Interviewer: What is the starting design, and how does it sit?

Designer: It is an antibody Fv against a Nocardioides RNA polymerase sigma-70 factor of the ECF subfamily, possibly just one domain. Structures and outcomes here are inferred from predictions, not measured.

Interviewer: The target reads: MSPAVDESHVALVEALRQLPEAQRRALVLHHIADLSVHAVAAEVGVPEGTIKARLSRGRTALAVLLADPDDRPRGGLQEGASHA

The starting design reads: VH: QVQLQQSDAELVKPGASVKISCKASGYTFTDDDMHWAKQKPEQGLEWIGYISPDLGNTKYNEKFKGKATLTADKSSSTAYMQLNSLTSEDSAVYFCKREDNRHWGQGTTLTVSS VL: DIQMTQSPASLSVSVGETVTITCRASENIRGFLAWYQQKQGKSPQLLVYAANKLADGVPSRFSGSGSGTQYSLKINSLQSEDFGSYYCQHDLTRPLTFGGGTRLEIK

This is the structural model for those sequences.
Amino acid sequence: MSPAVDESHVALVEALRQLPEAQRRALVLHHIADLSVHAVAAEVGVPEGTIKARLSRGRTALAVLLADPDDRPRGGLQEGASHA
Amino acid sequence: QVQLQQSDAELVKPGASVKISCKASGYTFTDDDMHWAKQKPEQGLEWIGYISPDLGNTKYNEKFKGKATLTADKSSSTAYMQLNSLTSEDSAVYFCKREDNRHWGQGTTLTVSS
Amino acid sequence: DIQMTQSPASLSVSVGETVTITCRASENIRGFLAWYQQKQGKSPQLLVYAANKLADGVPSRFSGSGSGTQYSLKINSLQSEDFGSYYCQHDLTRPLTFGGGTRLEIK
Repeated sequence: MSPAVDESHVALVEALRQLPEAQRRALVLHHIADLSVHAVAAEVGVPEGTIKARLSRGRTALAVLLADPDDRPRGGLQEGASHA
Repeated sequence: QVQLQQSDAELVKPGASVKISCKASGYTFTDDDMHWAKQKPEQGLEWIGYISPDLGNTKYNEKFKGKATLTADKSSSTAYMQLNSLTSEDSAVYFCKREDNRHWGQGTTLTVSS
Repeated sequence: DIQMTQSPASLSVSVGETVTITCRASENIRGFLAWYQQKQGKSPQLLVYAANKLADGVPSRFSGSGSGTQYSLKINSLQSEDFGSYYCQHDLTRPLTFGGGTRLEIK
């Protein structure tokens, strides 16, 4: 039997994989690796305002993906043709 | 013209809870993390944590987990910090500040007295 | 957690003197360091960010320097309005931590 934490971790990883690379990288560096916005901006090589925008958009997209029980596989896979 | 306006000083009894507010103006409230810090008289500053007002996600200094709860109300552009189970060790000035380190609230003095 | 050790804790000097306050981080903070001035009863005011960049409106008699784990704030030709408390803060990772402060007093 897997713990509930393991299931939540899988859902987060799958949601993160569906984000644009720039947003995913900003979220991982800031919210998981605990770098300040200043440090993320230096690491990525873009202005702080750009990082703030990526974080805002990424958090919003992640919230949508994690709230819909079917959204993770369906949103990315089913919608791929219309999004591509 | 960014301003962070904090609520007035509080005098409370041990064991009570208090909720301190920080009203933001002059920028888009949901664009920046809001941080909180504690300063006891003639002592240094301690970081409490932050909130990202857009979704309400938080991060806390381990020392303040269970003591402080951070929330935000997007409609009023106001961040809140609730302090629970107050003791004399919680008597301090509390500041909100933006992620940019440039804009600080004026401070809210909390006095916990029996 | 990164700890910040600030020295001296207090300093008694005269107007016109040059003052240096130091801050040591327990690990490399890569220049992500801020300095604040705080007058009694007021909120902290940013003086220096990114170790060596002056915030807008800060007089040029203030300067920051350092890298890695060792940082300094220098005040040349001290003025009467410079008395108060000074704090360093790293801004690399969470938790943010502050130095213990330096109280700068008139001799």

How do they meet?

Designer: H: and L: mark the antibody's heavy and light chains, each numbered sequentially; unprefixed residues are the target's. The light chain covers the Asp34 to Ser36 loop and the following helix. The heavy chain reaches His30, His31, Asp34 and Val37, and forms salt bridges with Lys52 and Arg59.

Interviewer: L:Phe32, in CDR-L1, rests against His38, Ala39 and Ala42. Does L:Phe32Leu make a better predicted binder?

Designer: No, a far worse one, with no reliable pose. Leucine probably cannot cover that shallow helical surface as a flat ring does.

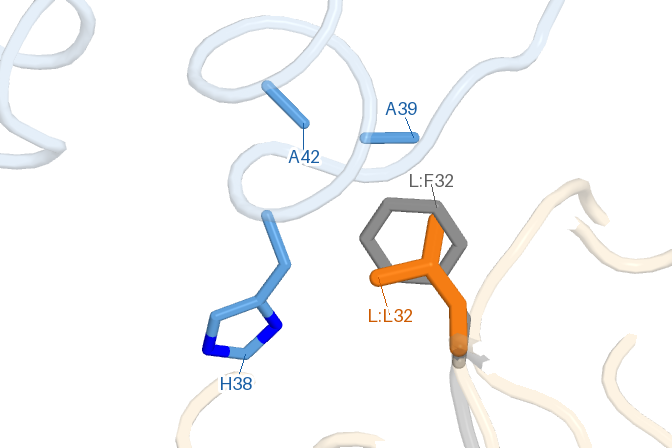
L:Phe32Leu beside His38, Ala39 and Ala42, with the old side chain gray, the new one orange and target residues blue. In every panel, a dashed line is a polar contact in that particular model; a bond that most other predictions lack is treated as absent in the text.

Interviewer: L:Thr93, in CDR-L3, touches Asp34 and Leu35. With L:Thr93Glu, does the modelled hold change?

Designer: Yes, it weakens greatly, and the binder's placement becomes uncertain. A negative charge beside Asp34 may be repelled.

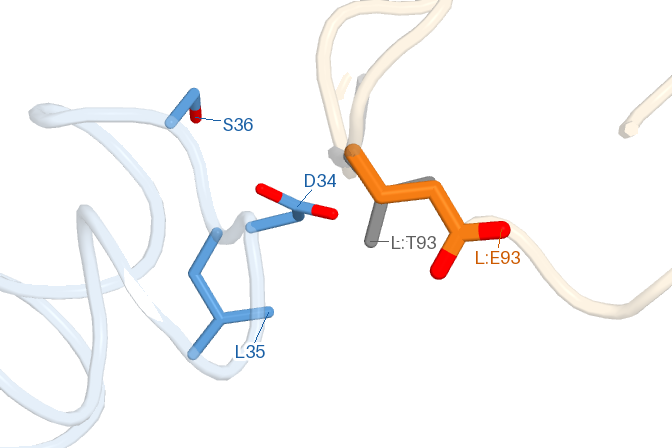
L:Thr93Glu, laid onto the earlier pose, with Asp34, Leu35 and Ser36.

Interviewer: L:Arg30, in CDR-L1, forms a salt bridge with Glu43. Does L:Arg30Tyr improve predicted binding?

Designer: No, it declines sharply, leaving no convincing pose. Neutral tyrosine presumably cannot replace the charge pairing.

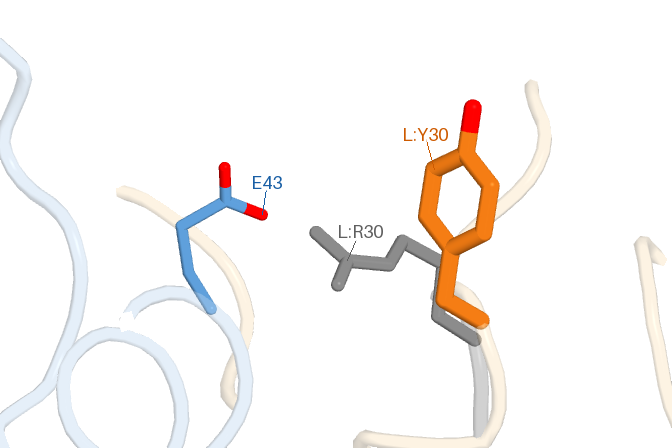
L:Arg30Tyr near Glu43.

Interviewer: L:Arg94, in CDR-L3, bonds backbone to backbone with Asp34 and leans on it and Ser36. Is L:Arg94His expected to bind better?

Designer: No, about the same, so the starting design stays. Histidine keeps that bond and adds another to Asp34's backbone. Heavy-chain hydrogen bonds appear at Ser56 and Arg59 but vanish at His30 and His31, perhaps cancelling out.

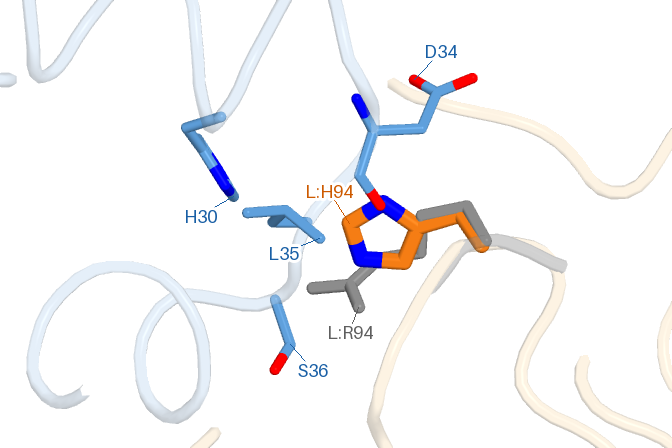
L:Arg94His with His30, Asp34, Leu35 and Ser36.

Interviewer: H:Asp32, in CDR-H1, pairs with Lys52. Does H:Asp32Phe alter the computed hold?

Designer: Yes, it is much weaker. The ring lies against Lys52 but offers no countercharge, a likely cost, and H:Lys59 loses its bond to His31's backbone.

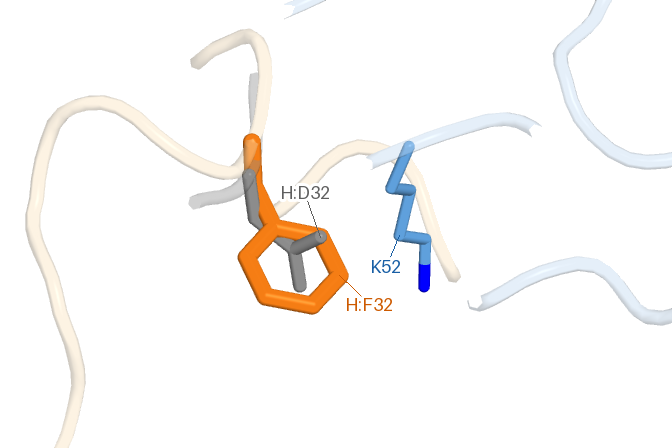
H:Asp32Phe beside Lys52.

Interviewer: H:Asn57, in CDR-H2, only grazes His31 and Arg59. Does predicted binding improve with H:Asn57Phe?

Designer: Yes, and this candidate becomes the best design so far. The ring contacts His31, Arg59 and Leu77, while H:Tyr50 settles against His31 and H:Ser52 against Arg59. It seems to fill space that asparagine left open.

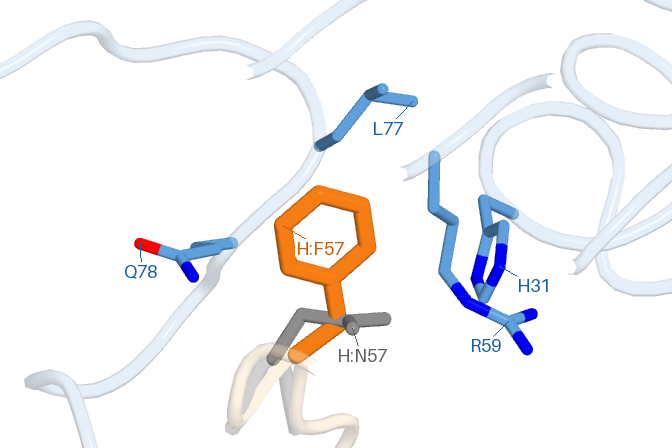
H:Asn57Phe, with the old binder laid onto the new pose, among His31, Arg59, Leu77 and Gln78.

Interviewer: With H:Phe57 in place, L:Arg94 still meets Asp34 and Ser36. Does L:Arg94His make a better predicted binder now?

Designer: Yes, and it is carried forward. The backbone bond to Asp34 persists, H:Tyr50 gains contact with His30, and H:Lys59 with Asp34. H:Arg98 also no longer sits close to the similarly charged Lys52. These indirect shifts may explain why the same swap fares differently in a new background.

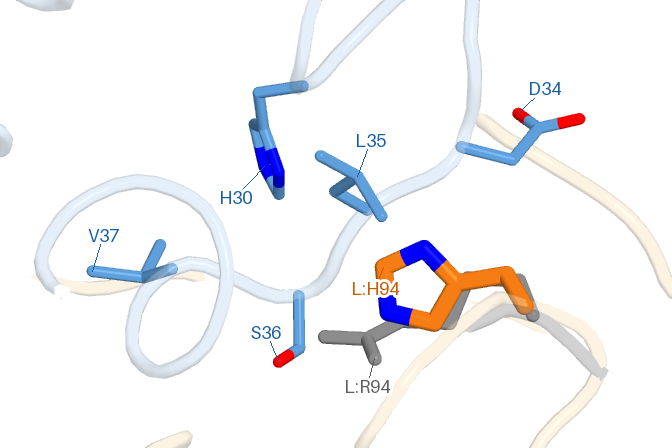
L:Arg94His with His30 and Asp34 through Val37.

Interviewer: In CDR-H2, H:Ser52 touches Arg59 and H:Asp54 forms a salt bridge with it. In CDR-H3, H:Asn101 brushes His38. Does H:Ser52Ala + H:Asp54Met + H:Asn101Asp change the modelled hold?

Designer: Yes, it holds better, making this the best design so far. H:Met54 lies across Arg59, Thr60 and Ala63, H:Asp101 hydrogen-bonds to His38, and H:Ala52 makes little contact. H:Asp33 now pairs with Arg59, and H:Asp31 bonds to Ser56 and Arg59, while the H:Asp32 bridge to Lys52 goes. This candidate alone cannot apportion the credit.

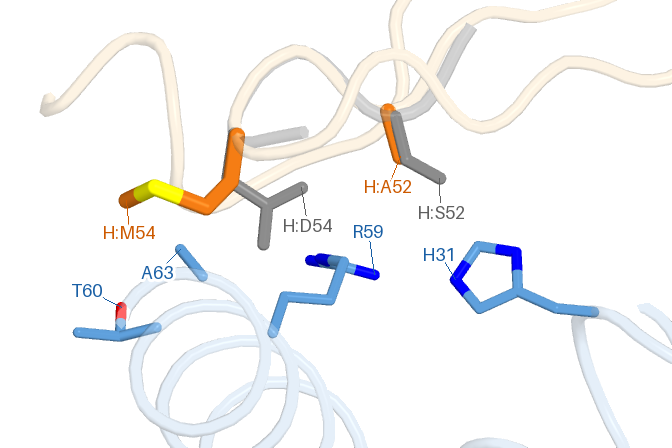
H:Asp54Met and H:Ser52Ala, with the old binder laid onto the new pose, near His31, Arg59, Thr60 and Ala63.

Interviewer: H:Tyr50, in CDR-H2, presses on His31 and hydrogen-bonds to it. Against the best design so far, does H:Tyr50Gly improve predicted binding?

Designer: No, it declines. Glycine makes no lasting contact and probably leaves a hollow.

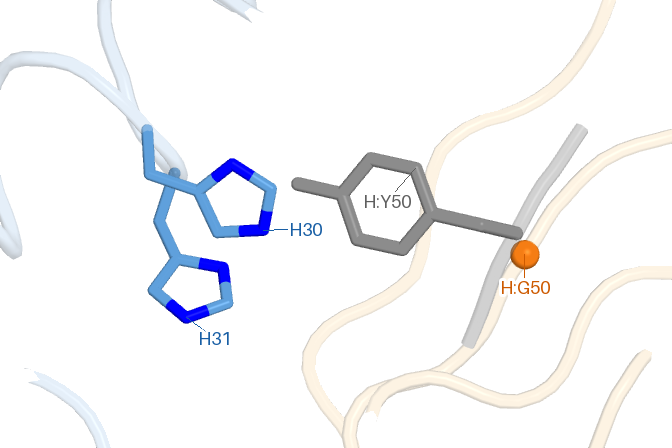
H:Tyr50Gly near His30 and His31.

Interviewer: H:Met54 covers Arg59, Thr60 and Ala63. Is the reversal, H:Met54Asp, expected to bind better?

Designer: No, far worse. Aspartate regains its bridge to Arg59, and H:Asp32 its bridge to Lys52, but H:Asp31 loses its bonds and H:Asp33 its pairing with Arg59. So methionine matters in this background, probably by covering the helix while leaving Arg59 to CDR-H1.

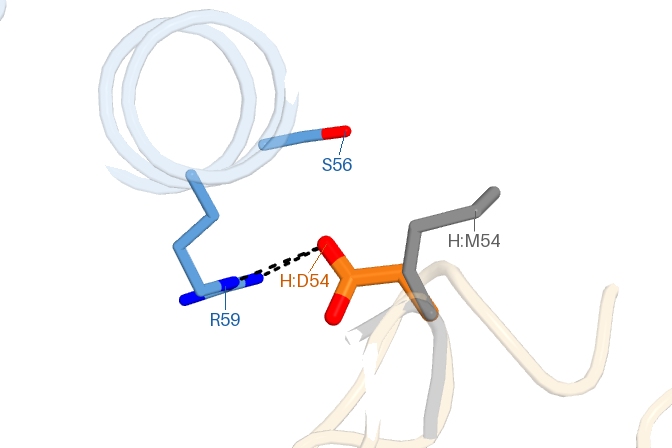
H:Met54Asp, with the old binder laid onto the new pose, beside Ser56 and Arg59.

Interviewer: Its neighbour H:Leu55 sits against Leu62 and Ala63. Does H:Leu55Gln shift the computed hold?

Designer: Yes, it loosens greatly. Glutamine hydrogen-bonds to Ser56, Arg59 and Thr60, but leaves the nonpolar patch, and H:Asp31 loses its bonds. New polar contacts apparently do not repay the lost hydrophobic fit.

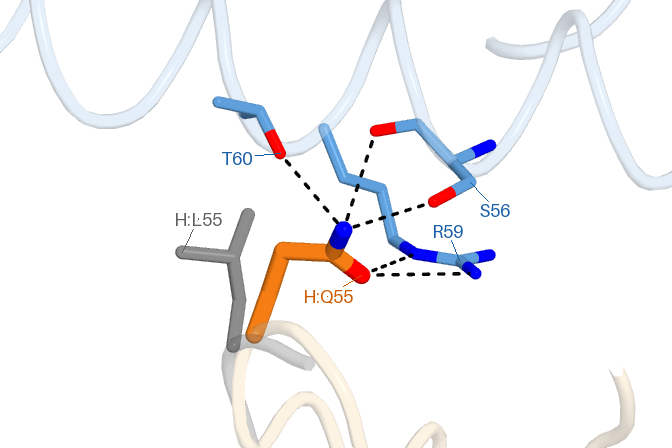
H:Leu55Gln, with the old binder laid onto the new pose, beside Ser56, Arg59 and Thr60.

Interviewer: L:His94 touches Asp34 and hydrogen-bonds to its backbone. Does predicted binding improve with L:His94Pro?

Designer: No, it falls. Proline still touches Asp34, but the hydrogen bonds go, and H:Tyr50 and H:Phe57 lose some packing. The likely cause is that proline has no backbone NH to donate, unlike arginine and histidine.

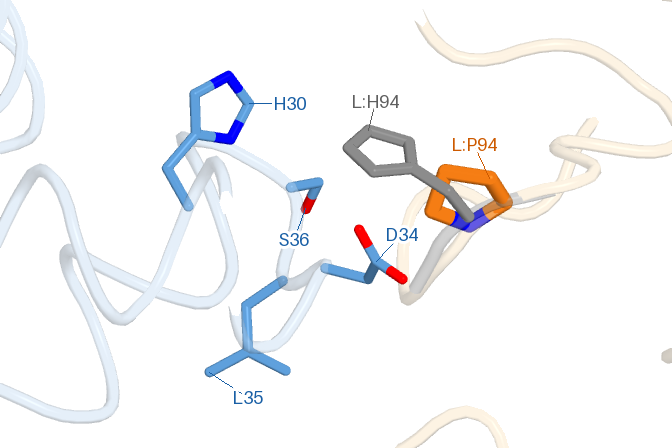
L:His94Pro with His30, Asp34, Leu35 and Ser36.

Interviewer: H:Asp32 now only skims Lys52 and Arg59. Does H:Asp32Trp make a better predicted binder?

Designer: No, a worse one. Tryptophan rests on Lys52, and H:Glu99 loses its packing on Val37. With no salt bridge left to break, the contacts explain little; bulk or lost charge may count against both aromatics.

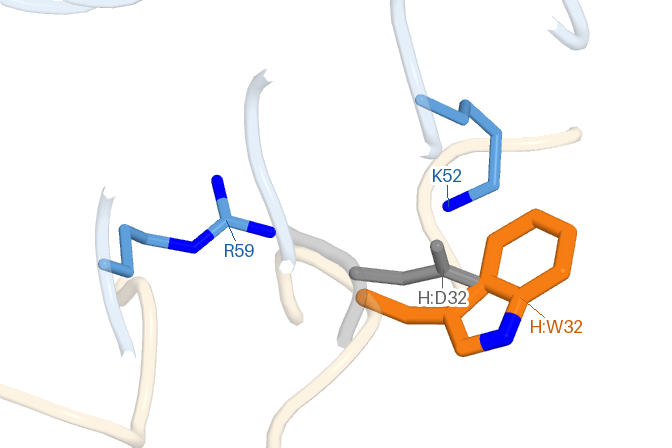
H:Asp32Trp near Lys52 and Arg59.

Interviewer: H:Asp31 bonds to Ser56 and, through its backbone, to Arg59. L:Thr93 touches Leu35, and L:Leu96, also in CDR-L3, has no stable target contact. Does H:Asp31Pro + L:Thr93Asn + L:Leu96Asn change the modelled hold?

Designer: Yes, it drops steeply. H:Pro31 keeps the Arg59 bond but loses Ser56, and H:Met54 slips off Thr60. L:Asn93 still touches Leu35, and L:Asn96 stays clear of the target. No single swap can be blamed.

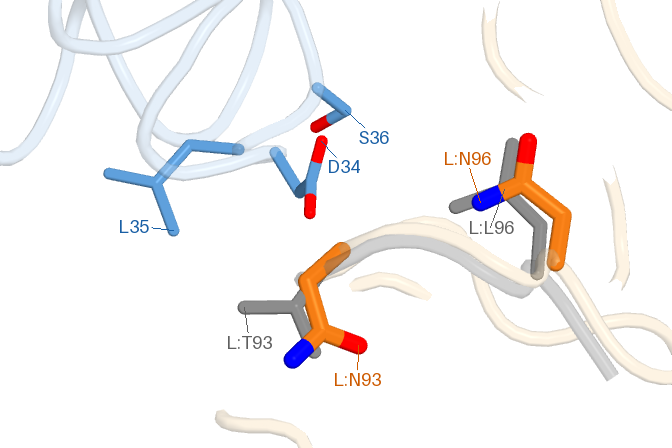
L:Thr93Asn and L:Leu96Asn, shown with Asp34, Leu35 and Ser36.

Interviewer: H:Tyr50 still packs and bonds with His31. Does H:Tyr50Met improve predicted binding?

Designer: No, it is on a par, so tyrosine stays. Methionine only lightly meets His30 and His31, and L:His94 loses a bond to Asp34's backbone. Given glycine's decline, filling the space may matter more than tyrosine's hydrogen bond.

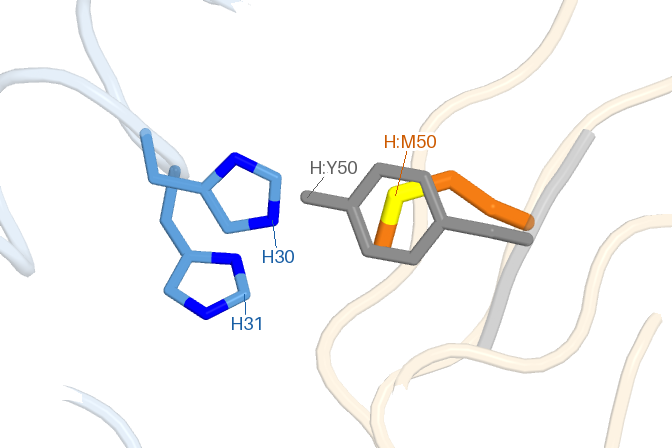
H:Tyr50Met near His30 and His31.

Interviewer: Which design is best overall?

Designer: The one carrying H:Ser52Ala + H:Asp54Met + H:Asn57Phe + H:Asn101Asp + L:Arg94His. Its predicted binding is far better than the starting design's, with a confidently modelled interface.

Its sequence is: VH: QVQLQQSDAELVKPGASVKISCKASGYTFTDDDMHWAKQKPEQGLEWIGYIAPMLGFTKYNEKFKGKATLTADKSSSTAYMQLNSLTSEDSAVYFCKREDDRHWGQGTTLTVSS VL: DIQMTQSPASLSVSVGETVTITCRASENIRGFLAWYQQKQGKSPQLLVYAANKLADGVPSRFSGSGSGTQYSLKINSLQSEDFGSYYCQHDLTHPLTFGGGTRLEIK

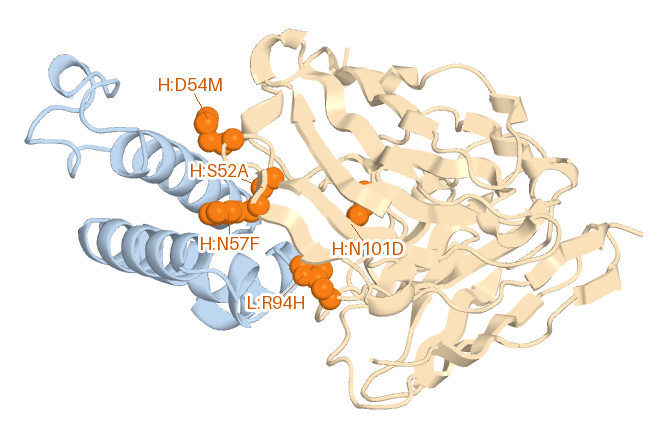
The final complex, with the target pale blue, the binder pale orange and side chains that differ from the start as orange spheres.

Interviewer: What does this target want from a binder?

Designer: The predictions favor nonpolar side chains along the helix from Arg59 to Ala63: H:Met54, H:Leu55 and H:Phe57, whose ring also reaches His31. Beside His31, position H:50 needs some bulk, whether tyrosine or methionine. Polar partners surround this patch, with H:Asp31 at Ser56, H:Asp33 at His30 and Arg59, H:Lys59 at Asp34 and H:Asp101 at His38, though none is tested alone.

On the light chain, they favor an aromatic L:Phe32 over His38, Ala39 and Ala42, and CDR-L3 backbone bonds to Asp34 and Ser36, with histidine at L:94. L:Arg30 is worth keeping, although its starting bridge to Glu43 is not among the final contacts.

They disfavor glutamate at L:93, proline at L:94, aromatics at H:32 and glycine at H:50. Aspartate at H:54 and glutamine at H:55 are also best avoided: both make attractive-looking polar contacts, yet predicted binding falls sharply.